Researcher: The surface this minibinder covers on acylphosphatase takes in a glycine-rich loop, the helix after it, and neighbouring strands and loops.

The target is MDRAVRIIIHGRVQGVGFRYHARLKGRELKLRGYVRNLPDGSVEVVVRGPQIRIDAFLVFCRRGSPVARVERVEVRELRPGEADGLQGFEIRH

The starting binder is MAKKRAEVNMEIYSKKGARRVVRALRKLAKKIPGARLEKPFRDPINPDLSNIHIPLEAKNSRALRRDIRAAKRAVKKADPKVKDISHRLLKR

The two are predicted to dock like this:
């Protein structure tokens, strides 16, 4: 059964290749979703798929890209419909 | 009183663009006493992706925001196609 979560990553997480590496990881795990930068300096991921693969993605989020410094990761389970229409795993600008 | 700090961060997906941006930011850092350009980091997976960071420190928020704007303008002039430039205000 697929789950969907919204993840907010705080820290030095923009301008560090986070979205590039998140896209690689999301696609490696065959997750659907997107990653984008938020105006407050954080990064948002919306991701859908099996819980075991989402958990693996969260491990990546806590580490971040090579030069990222992740300070906090917030996770909220999404309601049905909030993650509809996701195809593949893409960077949004 | 206490100085204000920020960092301007960018992702440049072009070796040529990254070289131009670094040159522009080194020039800017000579004009802004509180600016310190960090060594650019080339992504180990995508060799065309450079991560560039320039911490800023200023005497007050107004000066800091002027320096942030100046840094962003210099980057956009050096690489007009840049889409991934941001800043983060730092806590003490």
């Amino acid at each position: 059964m697929d789950r969907a979560v919204r993840i907010i990553i705080h820290g030095r997480v923009q301008g560090v290749g986070f979205r590039y590496h998140a896209r690689l990881k999301g696609r490696e795990l065959k997750l659907r979703g997107y990653v984008r930068n938020l105006p407050d300096g954080s990064v948002e991921v919306v991701v859908r798929g099996p819980q075991i693969r989402i958990d693996a993605f969260l491990v990546f989020c806590r580490r971040g890209s090579p030069v990222a410094r992740v300070e906090r990761v917030e996770v909220r389970e999404l309601r049905p419909g909030e993650a509809d229409g996701l195809q593949g795993f893409e960077i949004r600008h | 009183m206490a100085k204000k700090r920020a960092e301007v961060n960018m992702e440049i997906y072009s070796k040529k663009g990254a070289r131009r941006v670094v040159r522009a930011l080194r020039k800017l850092a000579k004009k802004i006493p509180g600016a310190r350009l960090e060594k650019p980091f080339r992504d180990p997976i995508n060799p065309d992706l450079s991560n560039i960071h320039i911490p800023l420190e200023a005497k007050n928020s107004r000066a800091l925001r002027r320096d942030i704007r100046a840094a962003k303008r210099a980057v956009k002039k050096a690489d007009p196609k840049v889409k991934d430039i941001s800043h983060r205000l730092l806590k003490r």

Modeller: The binder's three strands lie around the target's R12 and Q14–G17 loop, while a binder loop reaches the target's Y20, H21, P66 and V67. All structures and outcomes here are computed, not measured. Each variant is compared with the parent sequence, meaning the best design so far.

Researcher: Does the binder swap I45K give the target a stronger predicted partner?

Modeller: No, an equivalent one. Loop residue I45 rests against the target's Y20 and H21. Lysine keeps only the H21 contact, so touching Y20 from here seems dispensable.

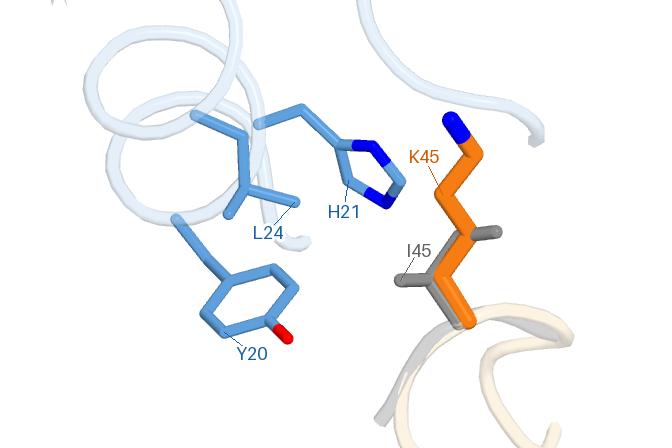
I45K beside target Y20, H21 and L24, with the old side chain gray, the new one orange and target residues blue. Throughout, dashed lines are the polar contacts of just the one model drawn; the text goes by what most predictions agree on, which may be fewer bonds.

Researcher: What does N46S do to predicted affinity?

Modeller: It reduces it. Serine still meets the target's Y20 from this loop, as asparagine does, but binder I45 leaves that ring and binder E11 loses its hydrogen bond to the target's G15 backbone. Asparagine may help position its neighbours.

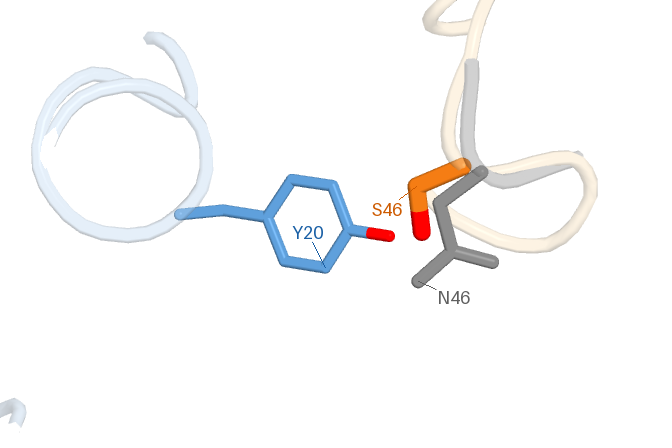
N46S next to target Y20.

Researcher: Does E11Q make the binder stick better in the model?

Modeller: No, predicted binding is far worse, and no reliable complex emerges. From the first strand, E11 hydrogen-bonds to the target's G15, V16 and G17 backbone and forms a salt bridge with its R19. Glutamine is similar in shape but neutral, which suggests this pocket needs a negative charge.

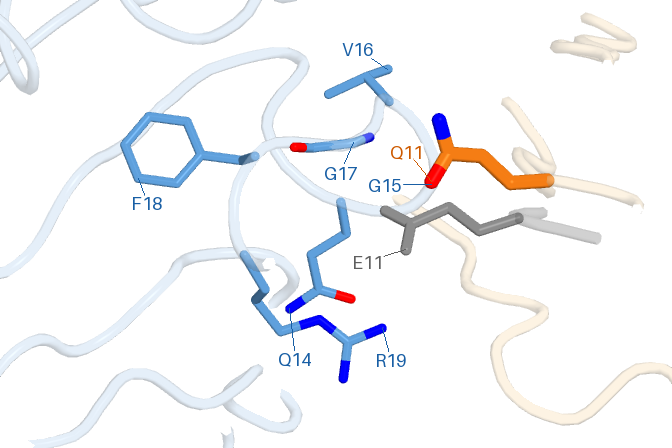
E11Q with target residues Q14 through R19.

Researcher: Is N46D expected to make a stronger partner?

Modeller: No, a weaker one. Aspartate keeps the contact with the target's Y20, but binder L49 loses its own. As with serine, the cost may lie in disturbing nearby residues.

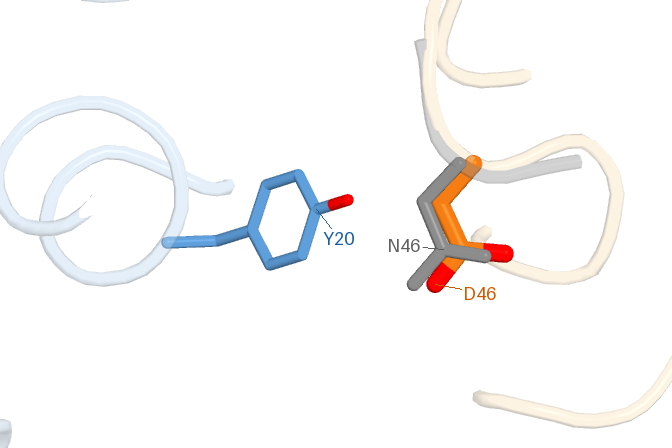
N46D next to target Y20.

Researcher: How does E11I/S86Q affect computed affinity?

Modeller: It falls sharply, with no dependable placement of the binder. Isoleucine cannot supply E11's hydrogen bonds or salt bridge. The other swap replaces a third-strand serine that hydrogen-bonds to the target's Q14. Losing glutamate could be enough, so S86Q cannot be judged separately.

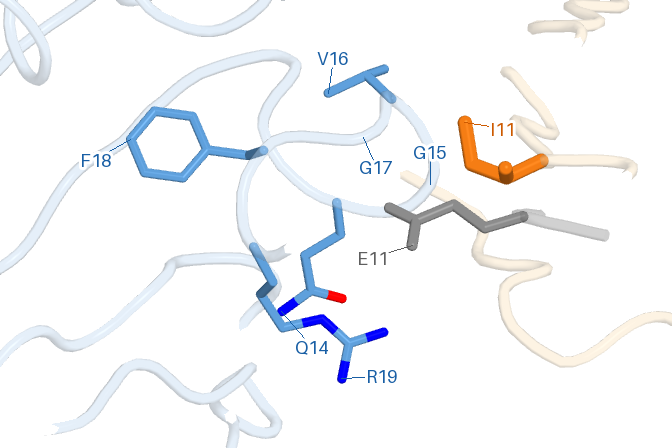
E11I with target residues Q14 through R19.

Researcher: Does D84S improve modelled binding?

Modeller: No, it stays roughly where it was. This loop residue trades a salt bridge to the target's R19 for a hydrogen bond, and binder E11 loses its bond to the target's G15 backbone. The charge at 84 appears optional.

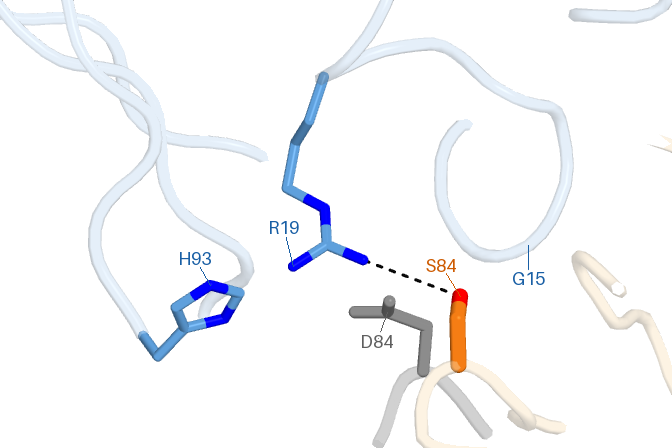
D84S near target G15, R19 and H93.

Researcher: Would I45Y/N51S be a stronger partner by prediction?

Modeller: No, a comparable one. Y45 touches the target's H21 but no longer Y20. On the second strand, N51 contacts the target's V16 and V67 and hydrogen-bonds to the G17 backbone; serine retains only V16. Together, the swaps are tolerated despite those losses.

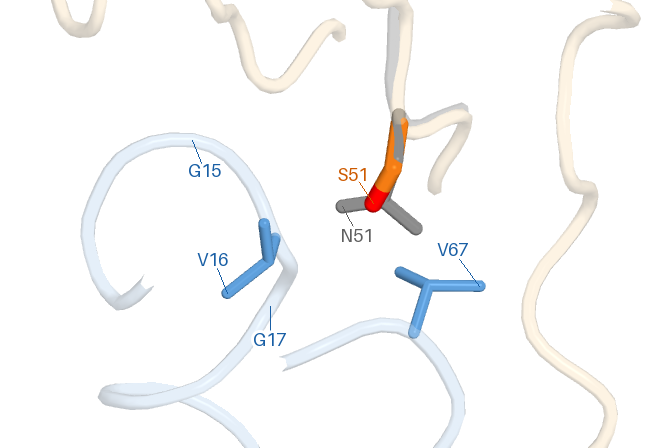
N51S among target G15, V16, G17 and V67.

Researcher: What happens to predicted affinity with E7R/D84N?

Modeller: It drops. On the first strand, E7's salt bridge with the target's R12 gives way to neighbouring positive charges. N84 loses the salt bridge to the target's R19, though it still touches that residue and hydrogen-bonds to N37. Binder H53 also trades its packing against the target's R12 and V16 for a hydrogen bond to R12. Neither swap can be singled out.

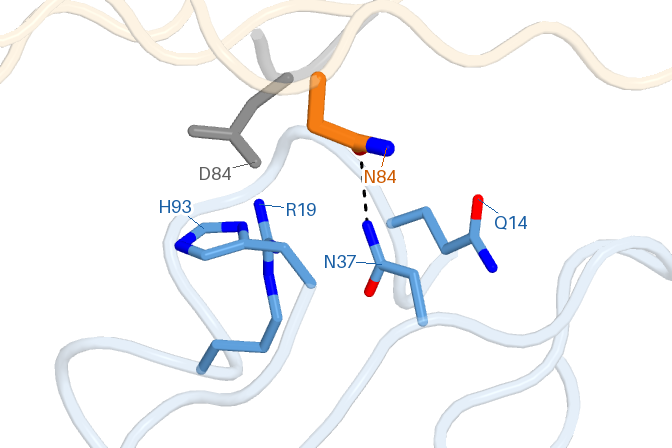
D84N with target Q14, R19, N37 and H93.

Researcher: Does the model have E11R/R88Q sticking better?

Modeller: No, far worse, and the binding arrangement is uncertain. Arginine brings positive charge to where E11 pairs with the target's R19. Glutamine replaces third-strand R88, which touches the target's G11 and forms a salt bridge with E71. The charge reversal is the likelier cause, given E11Q, but it is not isolated.

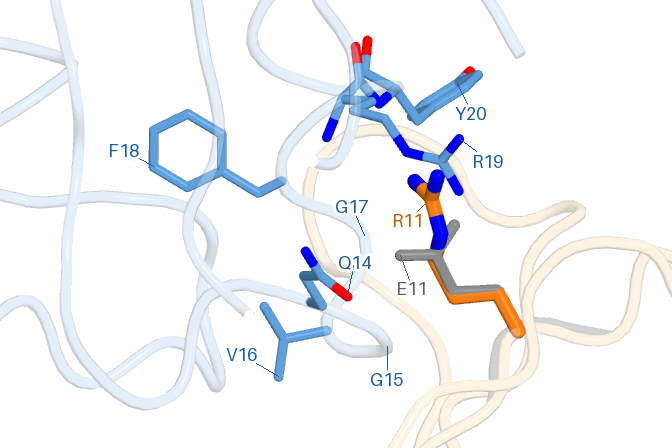
E11R laid onto the earlier design's pose, with target Q14 through Y20.

Researcher: Is N9K predicted to give a stronger partner?

Modeller: No, an equally good one. First-strand N9 lies against the target's G15, whereas lysine lies along Q14 and hydrogen-bonds to its backbone. Elsewhere, contacts with the target's H93 appear while some with P66 and Y20 go, perhaps balancing out.

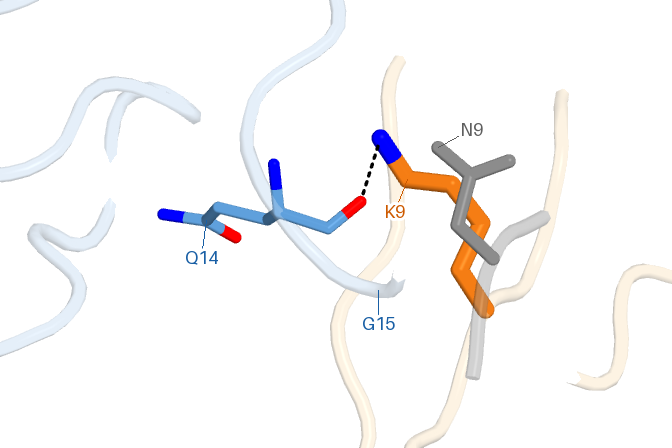
N9K beside target Q14 and G15.

Researcher: What does R88D do to computed affinity?

Modeller: It lowers it. Short aspartate only grazes the target's G11 and G41, and the salt bridge to E71 disappears. Lost reach and a negative charge near that glutamate may both contribute.

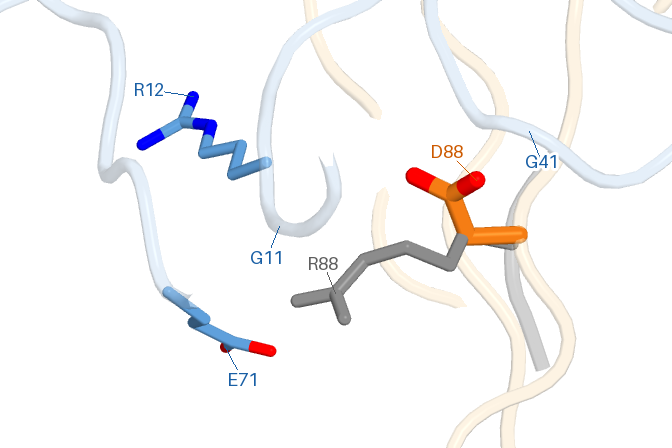
R88D with target G11, R12, G41 and E71.

Researcher: Does H53N help the binder stick in the predictions?

Modeller: Yes, predicted binding improves greatly, and this becomes the parent sequence. Second-strand H53 touches the target's R12 and V16 and hydrogen-bonds to the G15 backbone; asparagine keeps just the R12 contact. However, binder N9 now reaches the target's V16, and binder M10 forms a backbone-to-backbone hydrogen bond with G15. The smaller side chain may let the first strand settle closer.

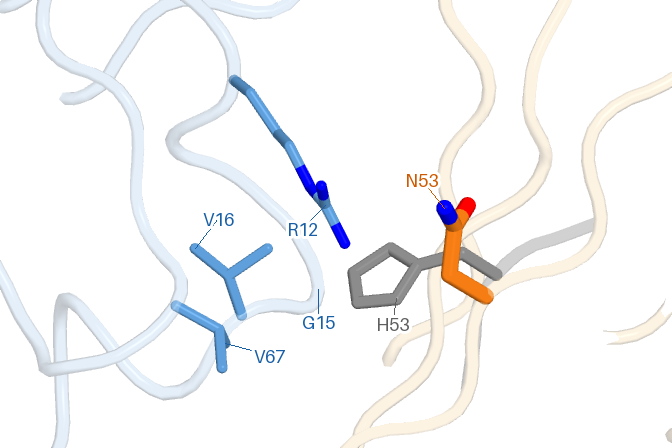
H53N among target R12, G15, V16 and V67.

Researcher: Does adding L49S yield a stronger modelled partner?

Modeller: No, a much weaker one. Loop residue L49 leans on the target's Y20, while serine makes no lasting contact. The newly gained N9 and M10 contacts vanish, along with E11's bond to the target's V16 backbone. Leucine's hydrophobic contact probably steadies the wider interface.

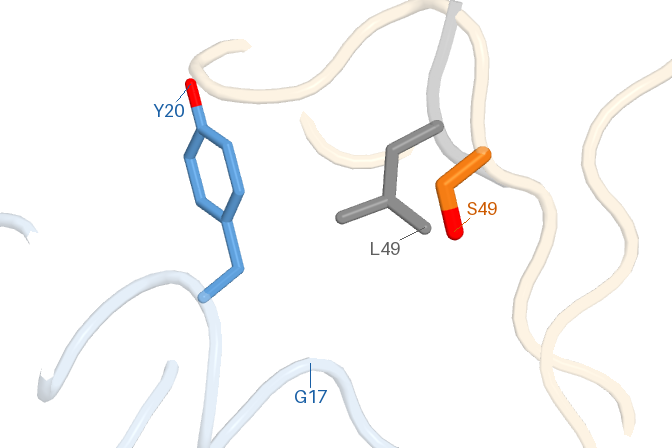
L49S near target G17 and Y20.

Researcher: And the effect of L49Y on expected affinity?

Modeller: A large reduction, with no trustworthy docking. Tyrosine may be too bulky for leucine's place beside the target's Y20. With the serine result, this suggests that both size and hydrophobicity matter.

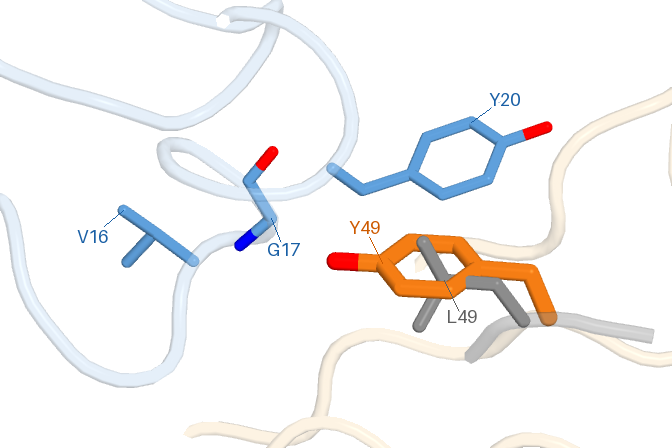
L49Y laid onto the earlier design's pose, with target V16, G17 and Y20.

Researcher: Is P44G predicted to stick better?

Modeller: No, worse. The proline ring sits against the target's P66, and glycine has no side chain to keep that contact. It may also loosen the binder's loop.

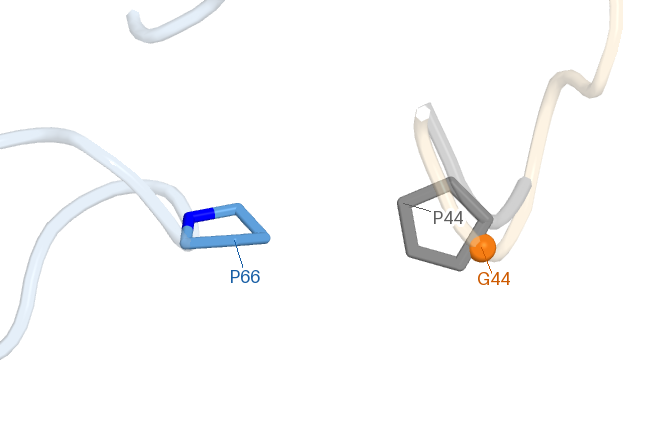
P44G opposite target P66.

Researcher: Does E7M make a stronger partner in the model?

Modeller: No, a weaker one. In this parent, E7 only brushes the target's R12, and methionine finds no stable contact. The binder shifts: its N9 moves from the target's V16 to Q14, and M10 loses its backbone bond to G15. The local contacts don't explain the decline well.

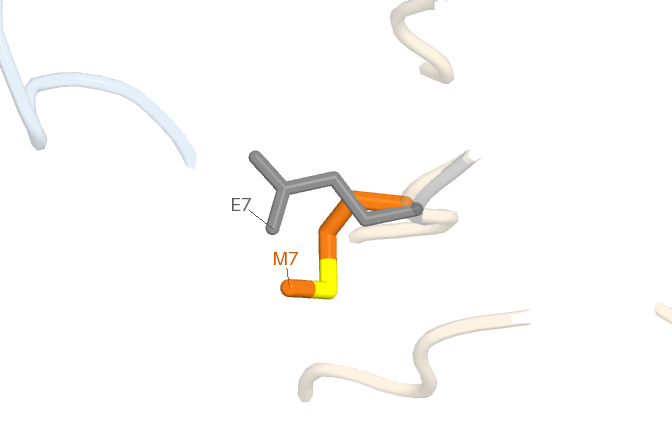
E7M, with the old binder laid onto the new pose and no target residue close enough to draw.

Researcher: How does predicted affinity respond to N51Y?

Modeller: It falls steeply. Tyrosine still touches the target's V16 and V67, and lies against G17, but loses asparagine's hydrogen bond to that glycine's backbone. Serine also lacks the bond and is tolerated alongside I45Y, so crowding is the more plausible explanation.

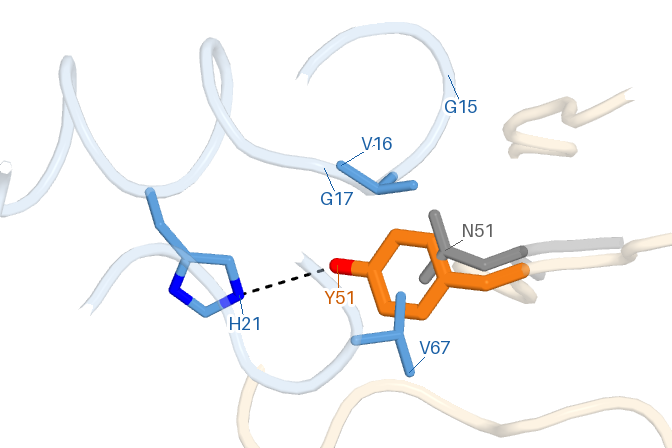
N51Y with target G15, V16, G17, H21 and V67.

Researcher: Does R88Y improve computed binding?

Modeller: Yes, and it joins H53N in the parent sequence. Here arginine hydrogen-bonds to the target's G11 backbone and pairs with E71, but also sits near positively charged R69. Tyrosine lies against the target's G11, R12 and E71 and hydrogen-bonds to E71. It probably preserves reach while relieving repulsion.

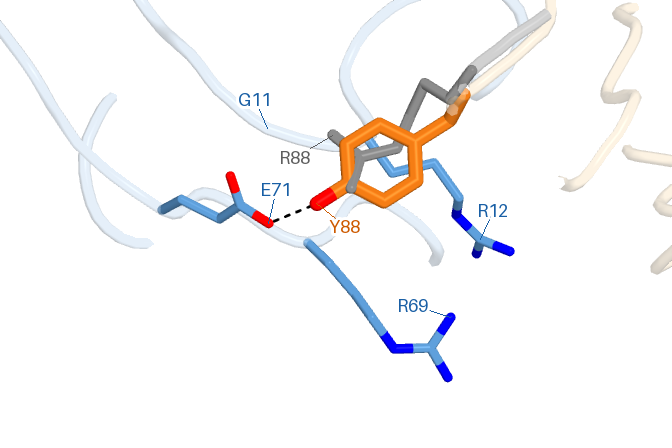
R88Y among target G11, R12, R69 and E71.

Researcher: Is E7R/L89P expected to give a stronger partner?

Modeller: Yes, a stronger one, and both swaps carry forward. R7 rests against the target's R12 despite their like charges, replacing a salt bridge. Third-strand L89 has no consistent contact, while proline skims the target's P39 and D40. The binder shifts, losing M10's backbone bond while its N9 hydrogen-bonds to the target's Q14 and the G15 backbone. These contacts don't clearly explain the gain, and neither swap earns credit alone.

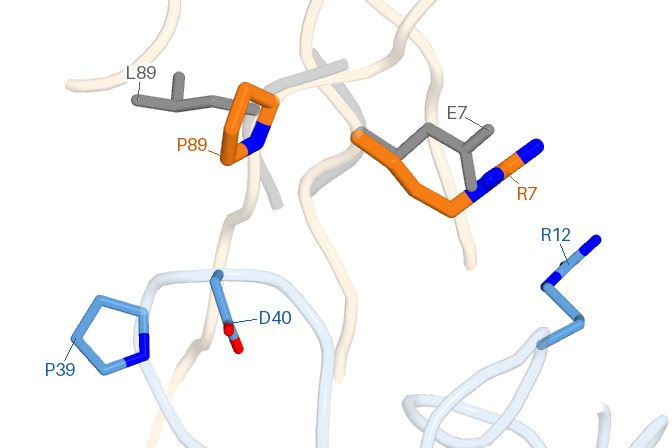
E7R/L89P with target R12, P39 and D40, the old binder laid onto the new pose.

Researcher: Which design comes out best overall?

Modeller: The one carrying E7R/H53N/R88Y/L89P, predicted to bind far better than the start, with a confidently modelled interface.

Its sequence is MAKKRARVNMEIYSKKGARRVVRALRKLAKKIPGARLEKPFRDPINPDLSNINIPLEAKNSRALRRDIRAAKRAVKKADPKVKDISHYPLKR

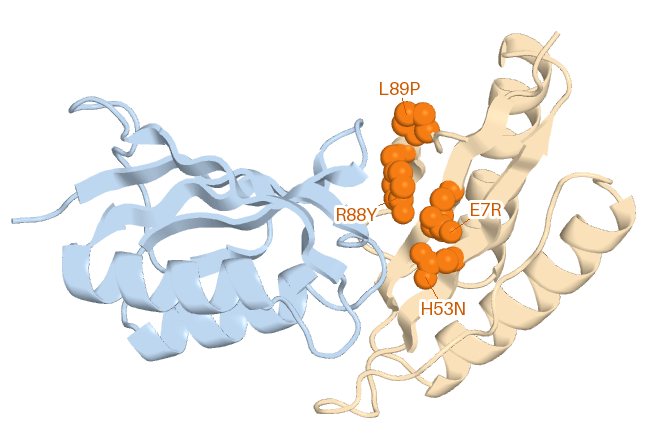
The final complex, with the target pale blue, the binder pale orange and side chains that differ from the start as orange spheres.

Researcher: So what does this target want from a binder?

Modeller: The predictions favor glutamate at binder position 11, bonding to the target's G15–G17 backbone and pairing with R19. Around it, they favor leucine at 49 and asparagine at 46 against the target's Y20, and proline at 44 against P66. Compact polar side chains suit 51 and 53, with asparagine at 53 reaching the target's G15 backbone in the final complex. Neutral, aromatic tyrosine suits 88, where it ends up against the target's Q14, D40 and G41.

Binder positions 9, 45 and 84 accept some variation, while arginine at 7 is supported only together with proline at 89. The predictions argue against removing the negative charge at 11, putting tyrosine at 49 or 51, shrinking 44 or 49, and using serine or aspartate at 46, methionine at 7 or aspartate at 88.